User: The target is a putative hydrolase or acyltransferase of the alpha/beta superfamily, from Paenibacillaceae.
Target sequence: MSEPISIAASRIRAASGAELAYLTYGRKRREADPAVVLLHGFCGSSAYWEETLPHLEGSGLYIVPDLRGHGLSEAPAGTVYAMEEFADDLLRLLDALGEREAIVLGHSLGGYITLAFAGKHPDRLRGFGLVHSTPLPDTEEAKAGRDKTAKRLLAEGAAPFVNELAPKLFAAENRERMPDKVARTAAIGLGVSPAGAAATALGMKARPDRSGVVRSASVPVLLVAGEGDAVVAPERTFIDAEGPNVRRVLLAGCGHMSMMEAPAKLAEAIAGFTEWVISGQA
Starting binder sequence: MREISVEADIYDAPQYDKVLLRFWIYYPDRKRRRFLRSKLVKDREEADRLIEYFKENPEKLPEYLR

Predicted structure:
């Protein structure tokens, strides 16, 4: 029987003064092994990983934060949260936990943050990955969508937005096959600060093209895409990146939420990547 | 530990015109939980009836969730 998951009861204080919540799962197999950070997506929380983490038992130490403005973390003041500010939060978390180097894997928004971190603090990474994310900037249409999202969150709060968003994150067939997971995804989103989520949306809008970070990486890189992902098409995740340090994984039967849609298969990819990084075979 | 408990959360699921009922085991001495499973149920009245029933019959919950 797998180890039970902690509540995100642990706290650190970011440079902004905001208190950020996190949980840990598992333990390092060897003290020198890097921890693995799992970063959730927009309007998510550490709870996104609740079905995936049990499948990762024995594969390492996982650090799973609630991003600023999400879950149990505070939302610092500001109308825009740049991806670099989330990256600074991550740096503070790693420093507080004594983690000199880590593996960082980011889902959607979490992937944008991962790349900002990799660009700014490459010496802190043993490897990194994108899970249903992209190194590319928003198209002009997507940028306009971010403005509308921010206005809606500020005007109406989180509930109308997250309830509409959640089904769209799943592969079309999975909306009927796993309605409880769609509902859980929406319920998790209710914990977002509307102002924090609006600031996050505008930060996503402002991000630069970071495909160069992926293409020039000297550490192992994991790219995971869902075959039915209508939010981030697989080609926008993979960007034709190739090399001995790059692993590409395409998950059949999954959309944007493989941590819900196929938690065991996603865990297999994560654990395999972690072992590859630790073994030095990259 | 007599503080180990089966807990349930209820969330609206307007996408399906239903209610999401989530069951988990809470371990307060370790500040940890184990997710059991969730079910969509008809409405809050049904969710409340099920929660009350499983408070009184916790041994029946594993079969219900299968």
């Amino acid at each position: 029987m797998s180890e039970p998951i902690s509540i995100a009861a642990s706290r650190i204080r970011a440079a902004s003064g905001a208190e950020l919540a996190y949980l840990t799962y598992g333990r390092k197999r060897r003290e020198a092994d890097p921890a693995v950070v799992l970063l959730h997506g927009f309007c998510g929380s550490s709870a996104y990983w609740e079905e995936t983490l049990p499948h990762l038992e024995g594969s390492g130490l996982y650090i799973v934060p609630d991003l600023r403005g999400h879950g149990l973390s505070e939302a610092p003041a500001g109308t825009v949260y740049a991806m670099e500010e989330f990256a600074d939060d991550l740096l503070r978390l790693l420093d507080a936990l004594g983690e000199r180097e880590a593996i960082v894997l980011g889902h959607s928004l979490g992937g944008y943050i991962t790349l900002a971190f990799a660009g700014k603090h490459p010496d802190r990474l043993r490897g990194f990955g994108l899970v249903h994310s992209t190194p590319l900037p928003d198209t002009e249409e997507a940028k306009a969508g971010r403005d509308k999202t921010a206005k809606r969150l500020l005007a109406e709060g989180a509930a109308p937005f997250v309830n509409e968003l959640a089904p769209k994150l799943f592969a079309a067939e999975n909306r009927e096959r796993m309605p409880d997971k769609v509902a859980r995804t929406a319920a998790i989103g209710l914990g977002v600060s509307p102002a924090g989520a609006a600031a996050t949306a505008l930060g996503m809008k402002a991000r630069p093209d970071r495909s160069g970070v992926v293409r020039s990486a000297s550490v192992p890189v994991l790219l995971v895409a869902g075959e039915g992902d209508a939010v981030v098409a697989p080609e926008r995740t993979f960007i034709d990146a190739e090399g001995p340090n790059v692993r590409r994984v395409l998950l059949a039967g999954c959309g944007h939420m493989s941590m819900m849609e196929a938690p065991a298969k996603l865990a297999e990819a994560i654990a395999g990547f972690t072992e590859w990084v630790i073994s030095g075979q990259a | 530990m007599r503080e180990i408990s089966v807990e349930a959360d209820i969330y609206d699921a307007p996408q399906y015109d239903k209610v999401l009922l989530r069951f988990w085991i809470y371990y307060p001495d370790r500040k940890r939980r184990r997710f059991l499973r969730s079910k969509l149920v008809k409405d809050r009245e049904e969710a409340d009836r099920l929660i009350e029933y499983f408070k009184e019959n916790p041994e029946k919950l594993p079969e219900y969730l299968r």
The structures and binding effects discussed here are all computed estimates, and only experiments could confirm them. Step 1 makes two edits to the binder, p.Gln15Leu and p.Ser38His. What do they do?

Reply: Together they are predicted to diminish binding, so the starting design remains the best design so far. In that design, the binder's Gln15, in a loop, hydrogen-bonds to the target's Asn163 and rests against its Pro167, while Ser38, on a strand, hydrogen-bonds to the target's Asp180. The model can't place the edited binder reliably, so the new contacts are unknown. One likely cost is at position 15, since leucine's side chain cannot hydrogen-bond to Asn163.

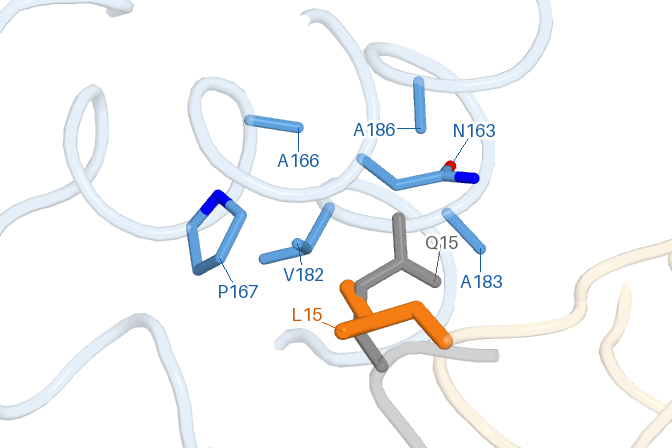
Close-up of p.Gln15Leu, with the old side chain in gray, the new one in orange and target residues, including Asn163 and Pro167, in blue. These views use one predicted model apiece and draw its polar contacts as dashes; the discussion ignores those that don't recur across predictions.

User: Step 2 turns to two other loop positions, with p.Tyr27Ser and p.Arg33Tyr. How does the pair fare?

Reply: The pair is predicted to be harmful, and the starting design is kept. Binder Tyr27 has no lasting contact with the target beforehand, and Arg33 only grazes the target's Pro4. With so little contact to lose and no dependable placement afterwards, the contacts don't explain the result.

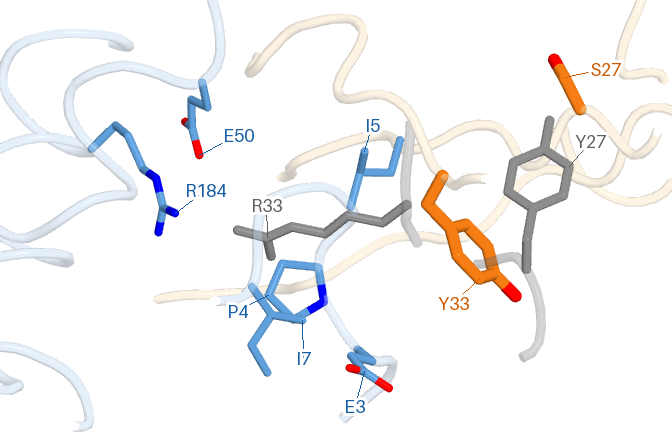
Close-up of p.Arg33Tyr and p.Tyr27Ser near target residues Pro4, Ile5 and Glu50.

User: In step 3, position 15 becomes a lysine and position 38 a tyrosine: p.Gln15Lys with p.Ser38Tyr. What is the effect?

Reply: This combination is predicted to destabilize the complex, so nothing is carried forward. The starting contacts at stake are Gln15 with the target's Asn163 and Pro167, and Ser38 with its Asp180. Again, the model gives no trustworthy position for the new side chains. Tyrosine is far bulkier than serine, so crowding at position 38 is possible, but the two edits can't be separated.

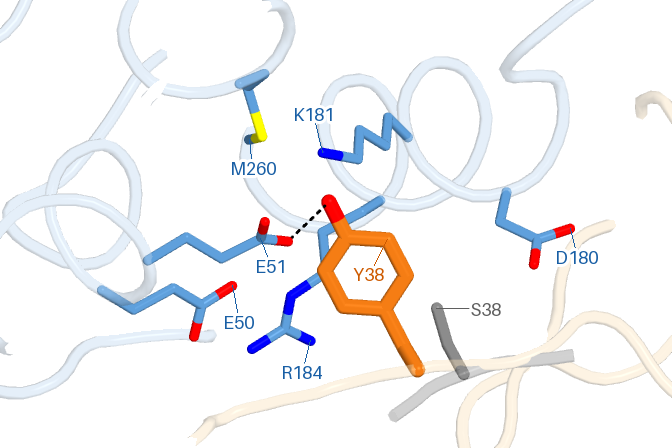
Close-up of p.Ser38Tyr near target residues Glu51, Asp180 and Arg184.

User: Step 4 reverses a charge and adds a hydroxyl, with p.Arg33Glu and p.Phe35Tyr. Does the binder gain or lose?

Reply: It loses: the edits are predicted to diminish binding, and the starting design stays in place. Phe35, on a binder strand, lies against the target's Glu51, and Arg33 just brushes Pro4. No reliable arrangement emerges for the variant. Replacing a positive side chain with a negative one may sit badly on a surface that includes the target's Glu50 and Glu51, though this is only an inference.

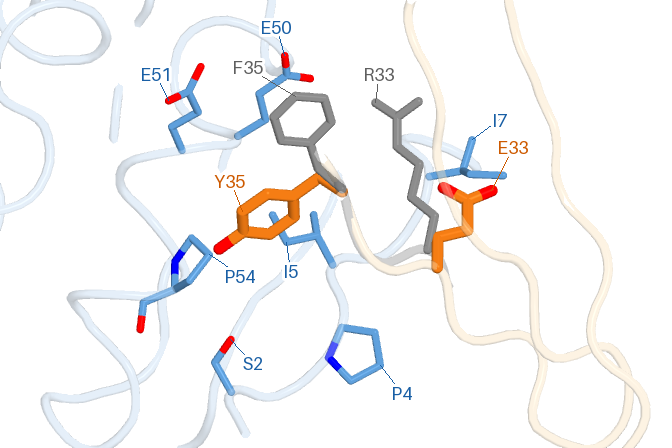
Close-up of p.Phe35Tyr and p.Arg33Glu, laid onto the earlier design's pose, near target residues Pro4, Glu50 and Glu51.

User: Step 5 removes two neighboring positive charges from the binder loop, through p.Arg32Ser and p.Arg33Met. What follows?

Reply: The predicted effect is harmful, and the best design so far is unchanged. Arg32 has no steady partner on the target at this point, and Arg33 has only its slight touch on Pro4. The edited loop can't be placed with confidence. Losing two positive charges could weaken attraction to the target's acidic residues, but no listed contact proves it.

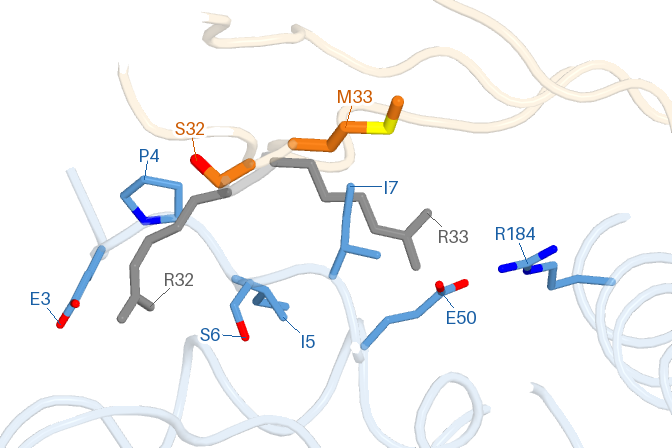
Close-up of p.Arg32Ser and p.Arg33Met, laid onto the earlier design's pose, near target residues Glu3, Pro4 and Glu50.

User: Step 6 stays in that loop, with p.Arg33Tyr and p.Arg34Leu. What is the prediction?

Reply: Binding is predicted to weaken, and the edits are dropped. Arg34 makes no steady contact with the target in the starting design, and Arg33 makes only a marginal one. As the variant's pose is uncertain, the contacts offer no explanation, and neither edit can be singled out.

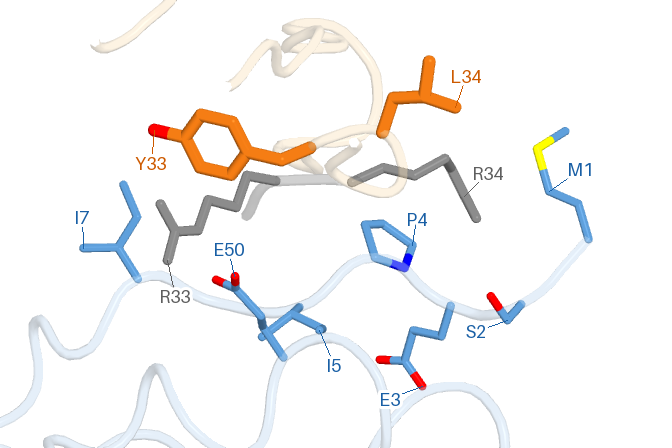
Close-up of p.Arg33Tyr and p.Arg34Leu, laid onto the earlier design's pose, near target residues Glu3, Pro4 and Glu50.

User: Step 7 tries an aromatic residue at position 15, p.Gln15Tyr, along with p.Tyr26Asp on a strand. How does that turn out?

Reply: These edits are predicted to boost binding, and both are carried forward in a new best design so far. Tyr15 gives up Gln15's hydrogen bond to the target's Asn163 but still rests against Pro167, where its larger aromatic side chain may be a better match. Position 26 has no steady target contact before or after. The binder also shifts: Leu40 gains the target's Ala183, while Leu20 loses Asp180 and Phe35 loses Glu51. The gain belongs to the pair, not demonstrably to Tyr15.

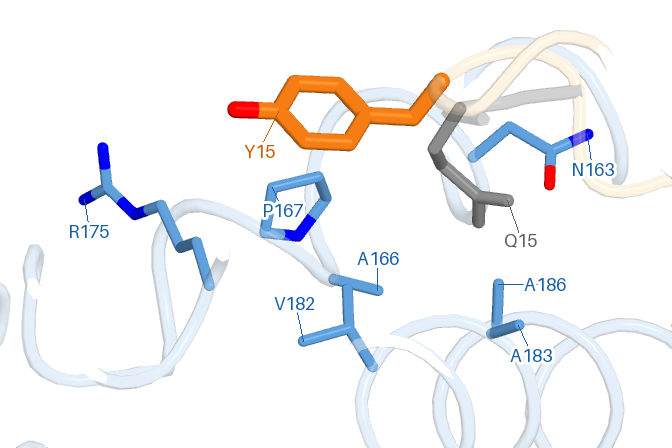
Close-up of p.Gln15Tyr near target residues Asn163, Pro167 and Val182.

User: Building on that design, step 8 makes p.Ile10Met and p.Arg22Leu, both on strands. What changes?

Reply: The complex is predicted to be greatly stabilized, and both edits are kept in the new best design so far. Before, binder Arg22 touches the target's Ile5 and forms a salt bridge with its Glu50. Leu22 keeps the Ile5 contact, a natural match between two nonpolar side chains. Binder Arg33 now pairs with Glu50 instead of the target's Glu3, Leu36 adds a backbone hydrogen bond to Glu50, and Leu20 regains Asp180. Position 10 has no steady target contact in either version, so its share is unclear.

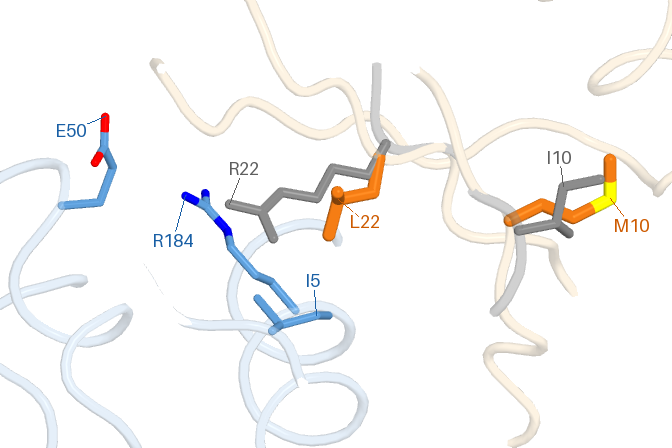
Close-up of p.Arg22Leu and p.Ile10Met near target residues Ile5, Glu50 and Arg184.

User: Step 9 shrinks the side chain at position 15, p.Tyr15Val, and adds p.Lys60Ala on a helix. Is that tolerated?

Reply: No, it is predicted to be strongly harmful, so the best design so far keeps Tyr15 and Lys60. Val15 still meets the target's Pro167 and even reaches Asn163, while position 60 has no steady contact either way. The losses lie elsewhere: Tyr11 leaves the target's Leu190, and Arg33 and Leu36 lose their bonds to Glu50. Valine may be too small to support the earlier arrangement, but the paired edit leaves that unproven.

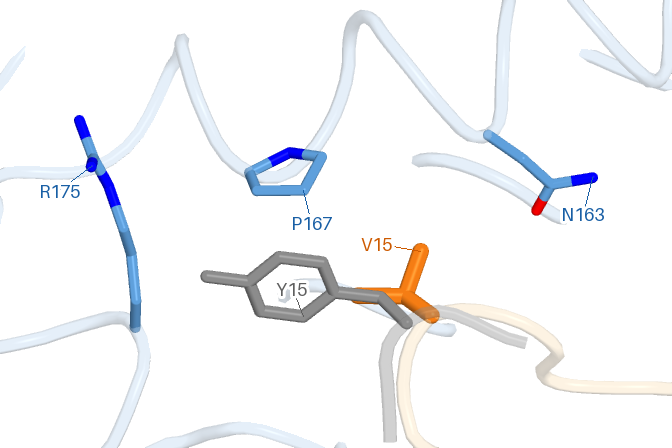
Close-up of p.Tyr15Val near target residues Asn163, Pro167 and Arg175.

User: What about step 10, p.Tyr11Met on a strand and p.Arg34Lys in the loop?

Reply: Binding is predicted to fall sharply, and neither edit is kept. Tyr11 sits against the target's Ile5, Ala187 and Leu190; Met11 keeps the last two but loses Ile5, perhaps because it lacks tyrosine's broad ring. Position 34 merely grazes the target in both versions. The pose also moves, costing Leu20 its contacts with Asp180 and Arg184, and Arg33 its salt bridge with Glu50.

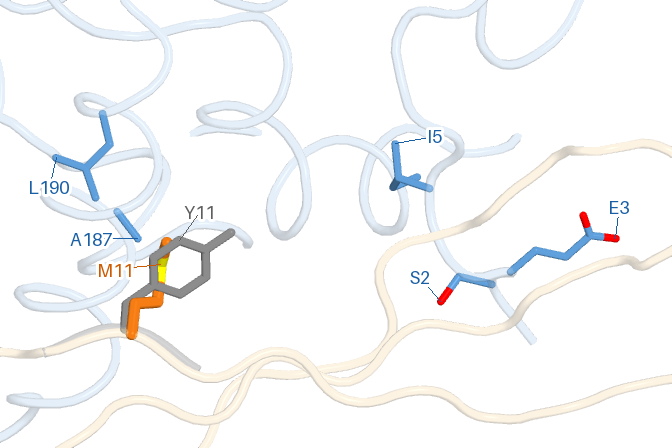
Close-up of p.Tyr11Met near target residues Ile5, Ala187 and Leu190.

User: Step 11 puts a larger aromatic in the loop, p.Tyr16Trp, and swaps a strand lysine, p.Lys39Gln. What is the outcome?

Reply: The two are predicted to destabilize the complex severely, so the best design so far stands. Tyr16 hydrogen-bonds to the backbone of the target's Arg175 and rests against Pro179 and Val182. Trp16 keeps both of those neighbors and adds Ala183, but the hydrogen bond is gone. Position 39 still only skims Asp180. More aromatic surface apparently doesn't make up for the lost bond and the shifted pose, in which Arg33 and Leu36 also let go of Glu50.

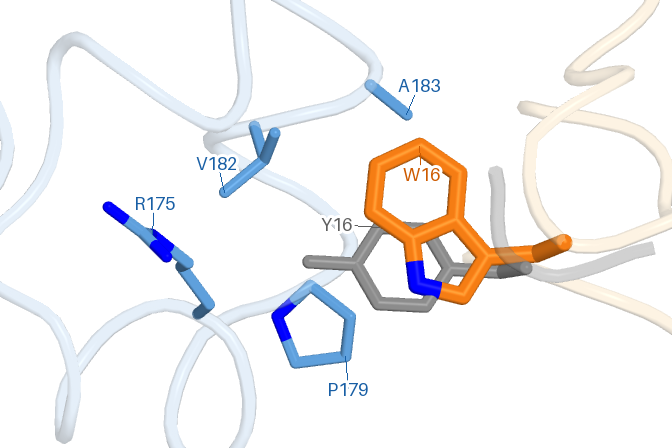
Close-up of p.Tyr16Trp near target residues Arg175, Pro179, Val182 and Ala183.

User: Step 12 returns to position 38 with p.Ser38Tyr, this time beside p.Lys31Arg. How does it do on the current design?

Reply: Poorly: the pair is predicted to diminish binding by a wide margin and is not adopted. Ser38 now hydrogen-bonds to the target's Arg184. Tyr38 replaces that with a hydrogen bond to Glu51 and contacts with Asp180 and Arg184, so it gains local contacts. Yet Leu20 loses Asp180 and Arg33 loses its salt bridge with Glu50. The bulk of tyrosine may disturb these neighbors; position 31 has no steady contact to explain anything.

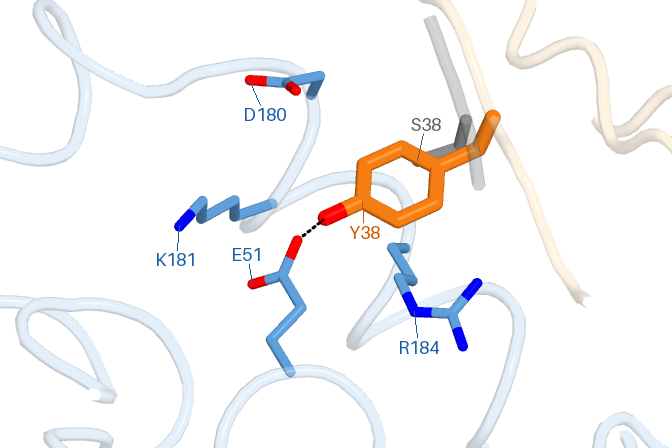
Close-up of p.Ser38Tyr near target residues Glu51, Asp180 and Arg184.

User: Step 13 trims two side chains slightly, with p.Tyr15Phe and p.Leu20Val. Are such small edits harmless?

Reply: Not here; they are predicted to be very harmful together, and the best design so far is retained. Phe15 still lies against the target's Pro167. Leu20, on a strand, touches Asp180, Ala183 and Arg184, whereas the shorter Val20 reaches only Ala183. The binder also shifts and loses the Arg33 and Leu36 bonds to Glu50. Valine's smaller size plausibly contributes, but the loss of tyrosine's hydroxyl can't be ruled out.

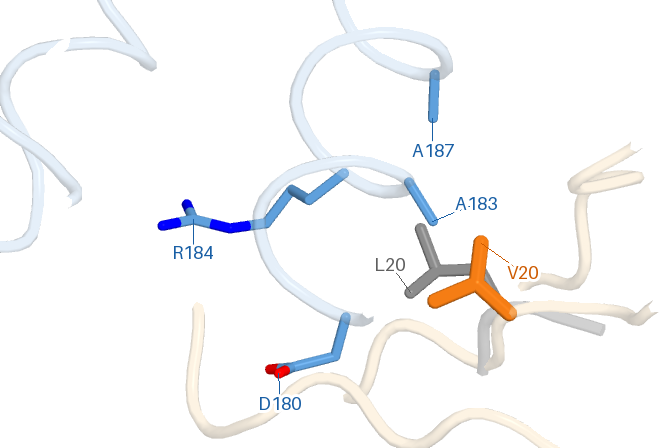
Close-up of p.Leu20Val near target residues Asp180, Ala183 and Arg184.

User: Step 14 pairs p.Arg33Pro with p.Leu40Ala. What happens to the interface?

Reply: It is predicted to be weakened drastically, and both edits are rejected. Arg33 lies against the target's Leu23 and Tyr25 and forms a salt bridge with Glu50; Pro33, which has no charge, holds none of these. Leu40, on a strand, touches Pro179, Asp180 and Ala183, while the small Ala40 barely reaches Asp180. Both sites lose contact, so the blame can't be divided.

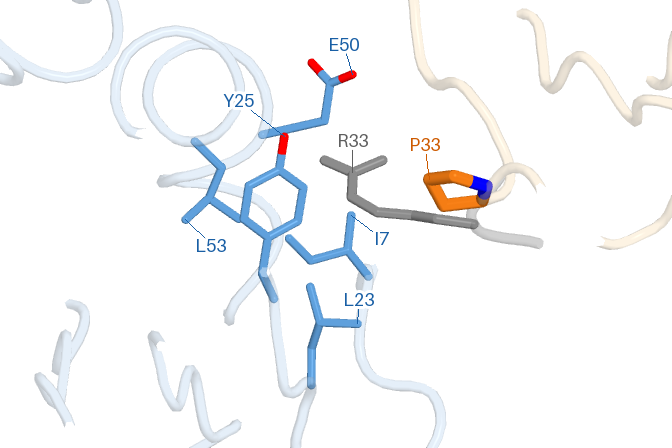
Close-up of p.Arg33Pro near target residues Leu23, Tyr25 and Glu50.

User: Step 15 keeps the charge at one strand position, p.Arg37Lys, and the nonpolar character at another, p.Leu40Met. Is that enough?

Reply: The edits are still predicted to be harmful, though less so than those in step 14, and they are not carried forward. Met40 keeps all of Leu40's contacts with the target's Pro179, Asp180 and Ala183. Lys37, however, loses Arg37's salt bridge with Glu50, and in the shifted pose Arg33 and Leu36 lose Glu50 too. The loosened hold on Glu50 is the likelier reason, despite new contacts from Phe35 and Ser38.

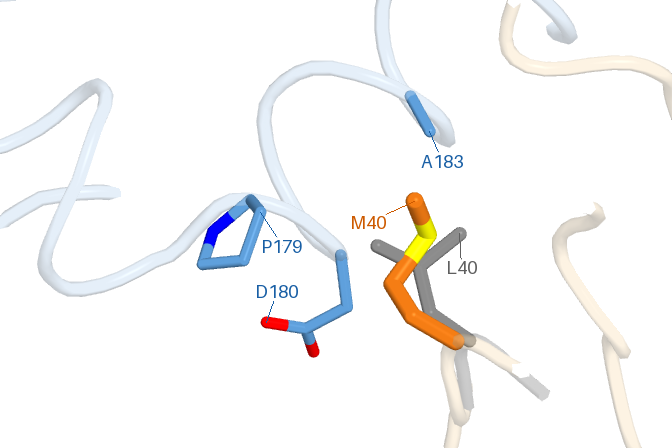
Close-up of p.Leu40Met near target residues Pro179, Asp180 and Ala183.

User: Step 16 tests lysine at position 33, p.Arg33Lys, together with p.Pro14Leu. Can it stand in for arginine?

Reply: The combination is predicted to diminish binding, leaving the best design so far as it was. Lys33 has the right charge but no steady contact with the target's Leu23, Tyr25 or Glu50. Neighboring Arg32 takes over Tyr25 and the Glu50 salt bridge, which evidently isn't full compensation. Leu14 also just grazes Asn163, which Pro14 had rested against, so either edit could contribute.

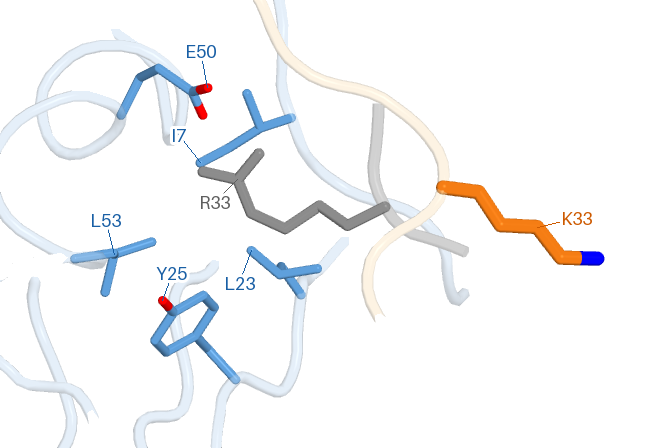
Close-up of p.Arg33Lys near target residues Leu23, Tyr25 and Glu50.

User: Which design comes out on top?

Reply: The design from step 8, which carries p.Gln15Tyr, p.Tyr26Asp, p.Ile10Met and p.Arg22Leu, is predicted to bind far better than the start.
Final binder sequence: MREISVEADMYDAPYYDKVLLLFWIDYPDRKRRRFLRSKLVKDREEADRLIEYFKENPEKLPEYLR

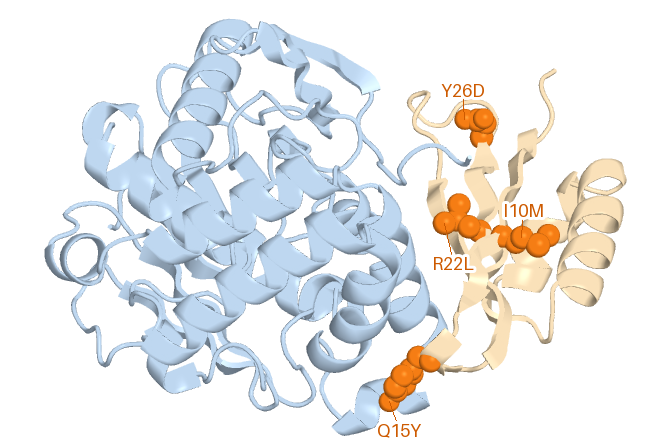
The whole final complex, with the target in pale blue, the binder in pale orange and the side chains that differ from the start as orange spheres.

User: So what does this target want from a binder?

Reply: The predictions favor a positive cluster around the target's Glu50. Arg33 and Arg37 both form salt bridges with it, and Leu36 adds a backbone hydrogen bond. Every replacement tried at position 33 comes out worse, including lysine, though always alongside another edit.

Nonpolar and aromatic side chains carry much of the rest. Leu22 and Trp24 suit Ile5, and Tyr11 spans Ile5, Ala187 and Leu190. Leu20 and Leu40 cover the patch around Asp180 and Ala183, where shorter side chains lose contact. At position 15, tyrosine against Pro167 is favored over the glutamine, leucine, lysine, valine and phenylalanine versions, but no comparison isolates it.

Polar detail matters as well. Tyr16 combines nonpolar contact with a hydrogen bond to Arg175's backbone, which tryptophan loses. Position 38 favors a small serine that can hydrogen-bond; histidine and tyrosine both fare worse in their pairings.

What to avoid, then, is giving up the arginines facing Glu50, trimming the leucines, or adding bulk at positions 16 and 38. New local contacts are not enough if the edit costs the binder its hold on Glu50. Because the edits came in pairs, these are predicted tendencies, not proven rules for single residues.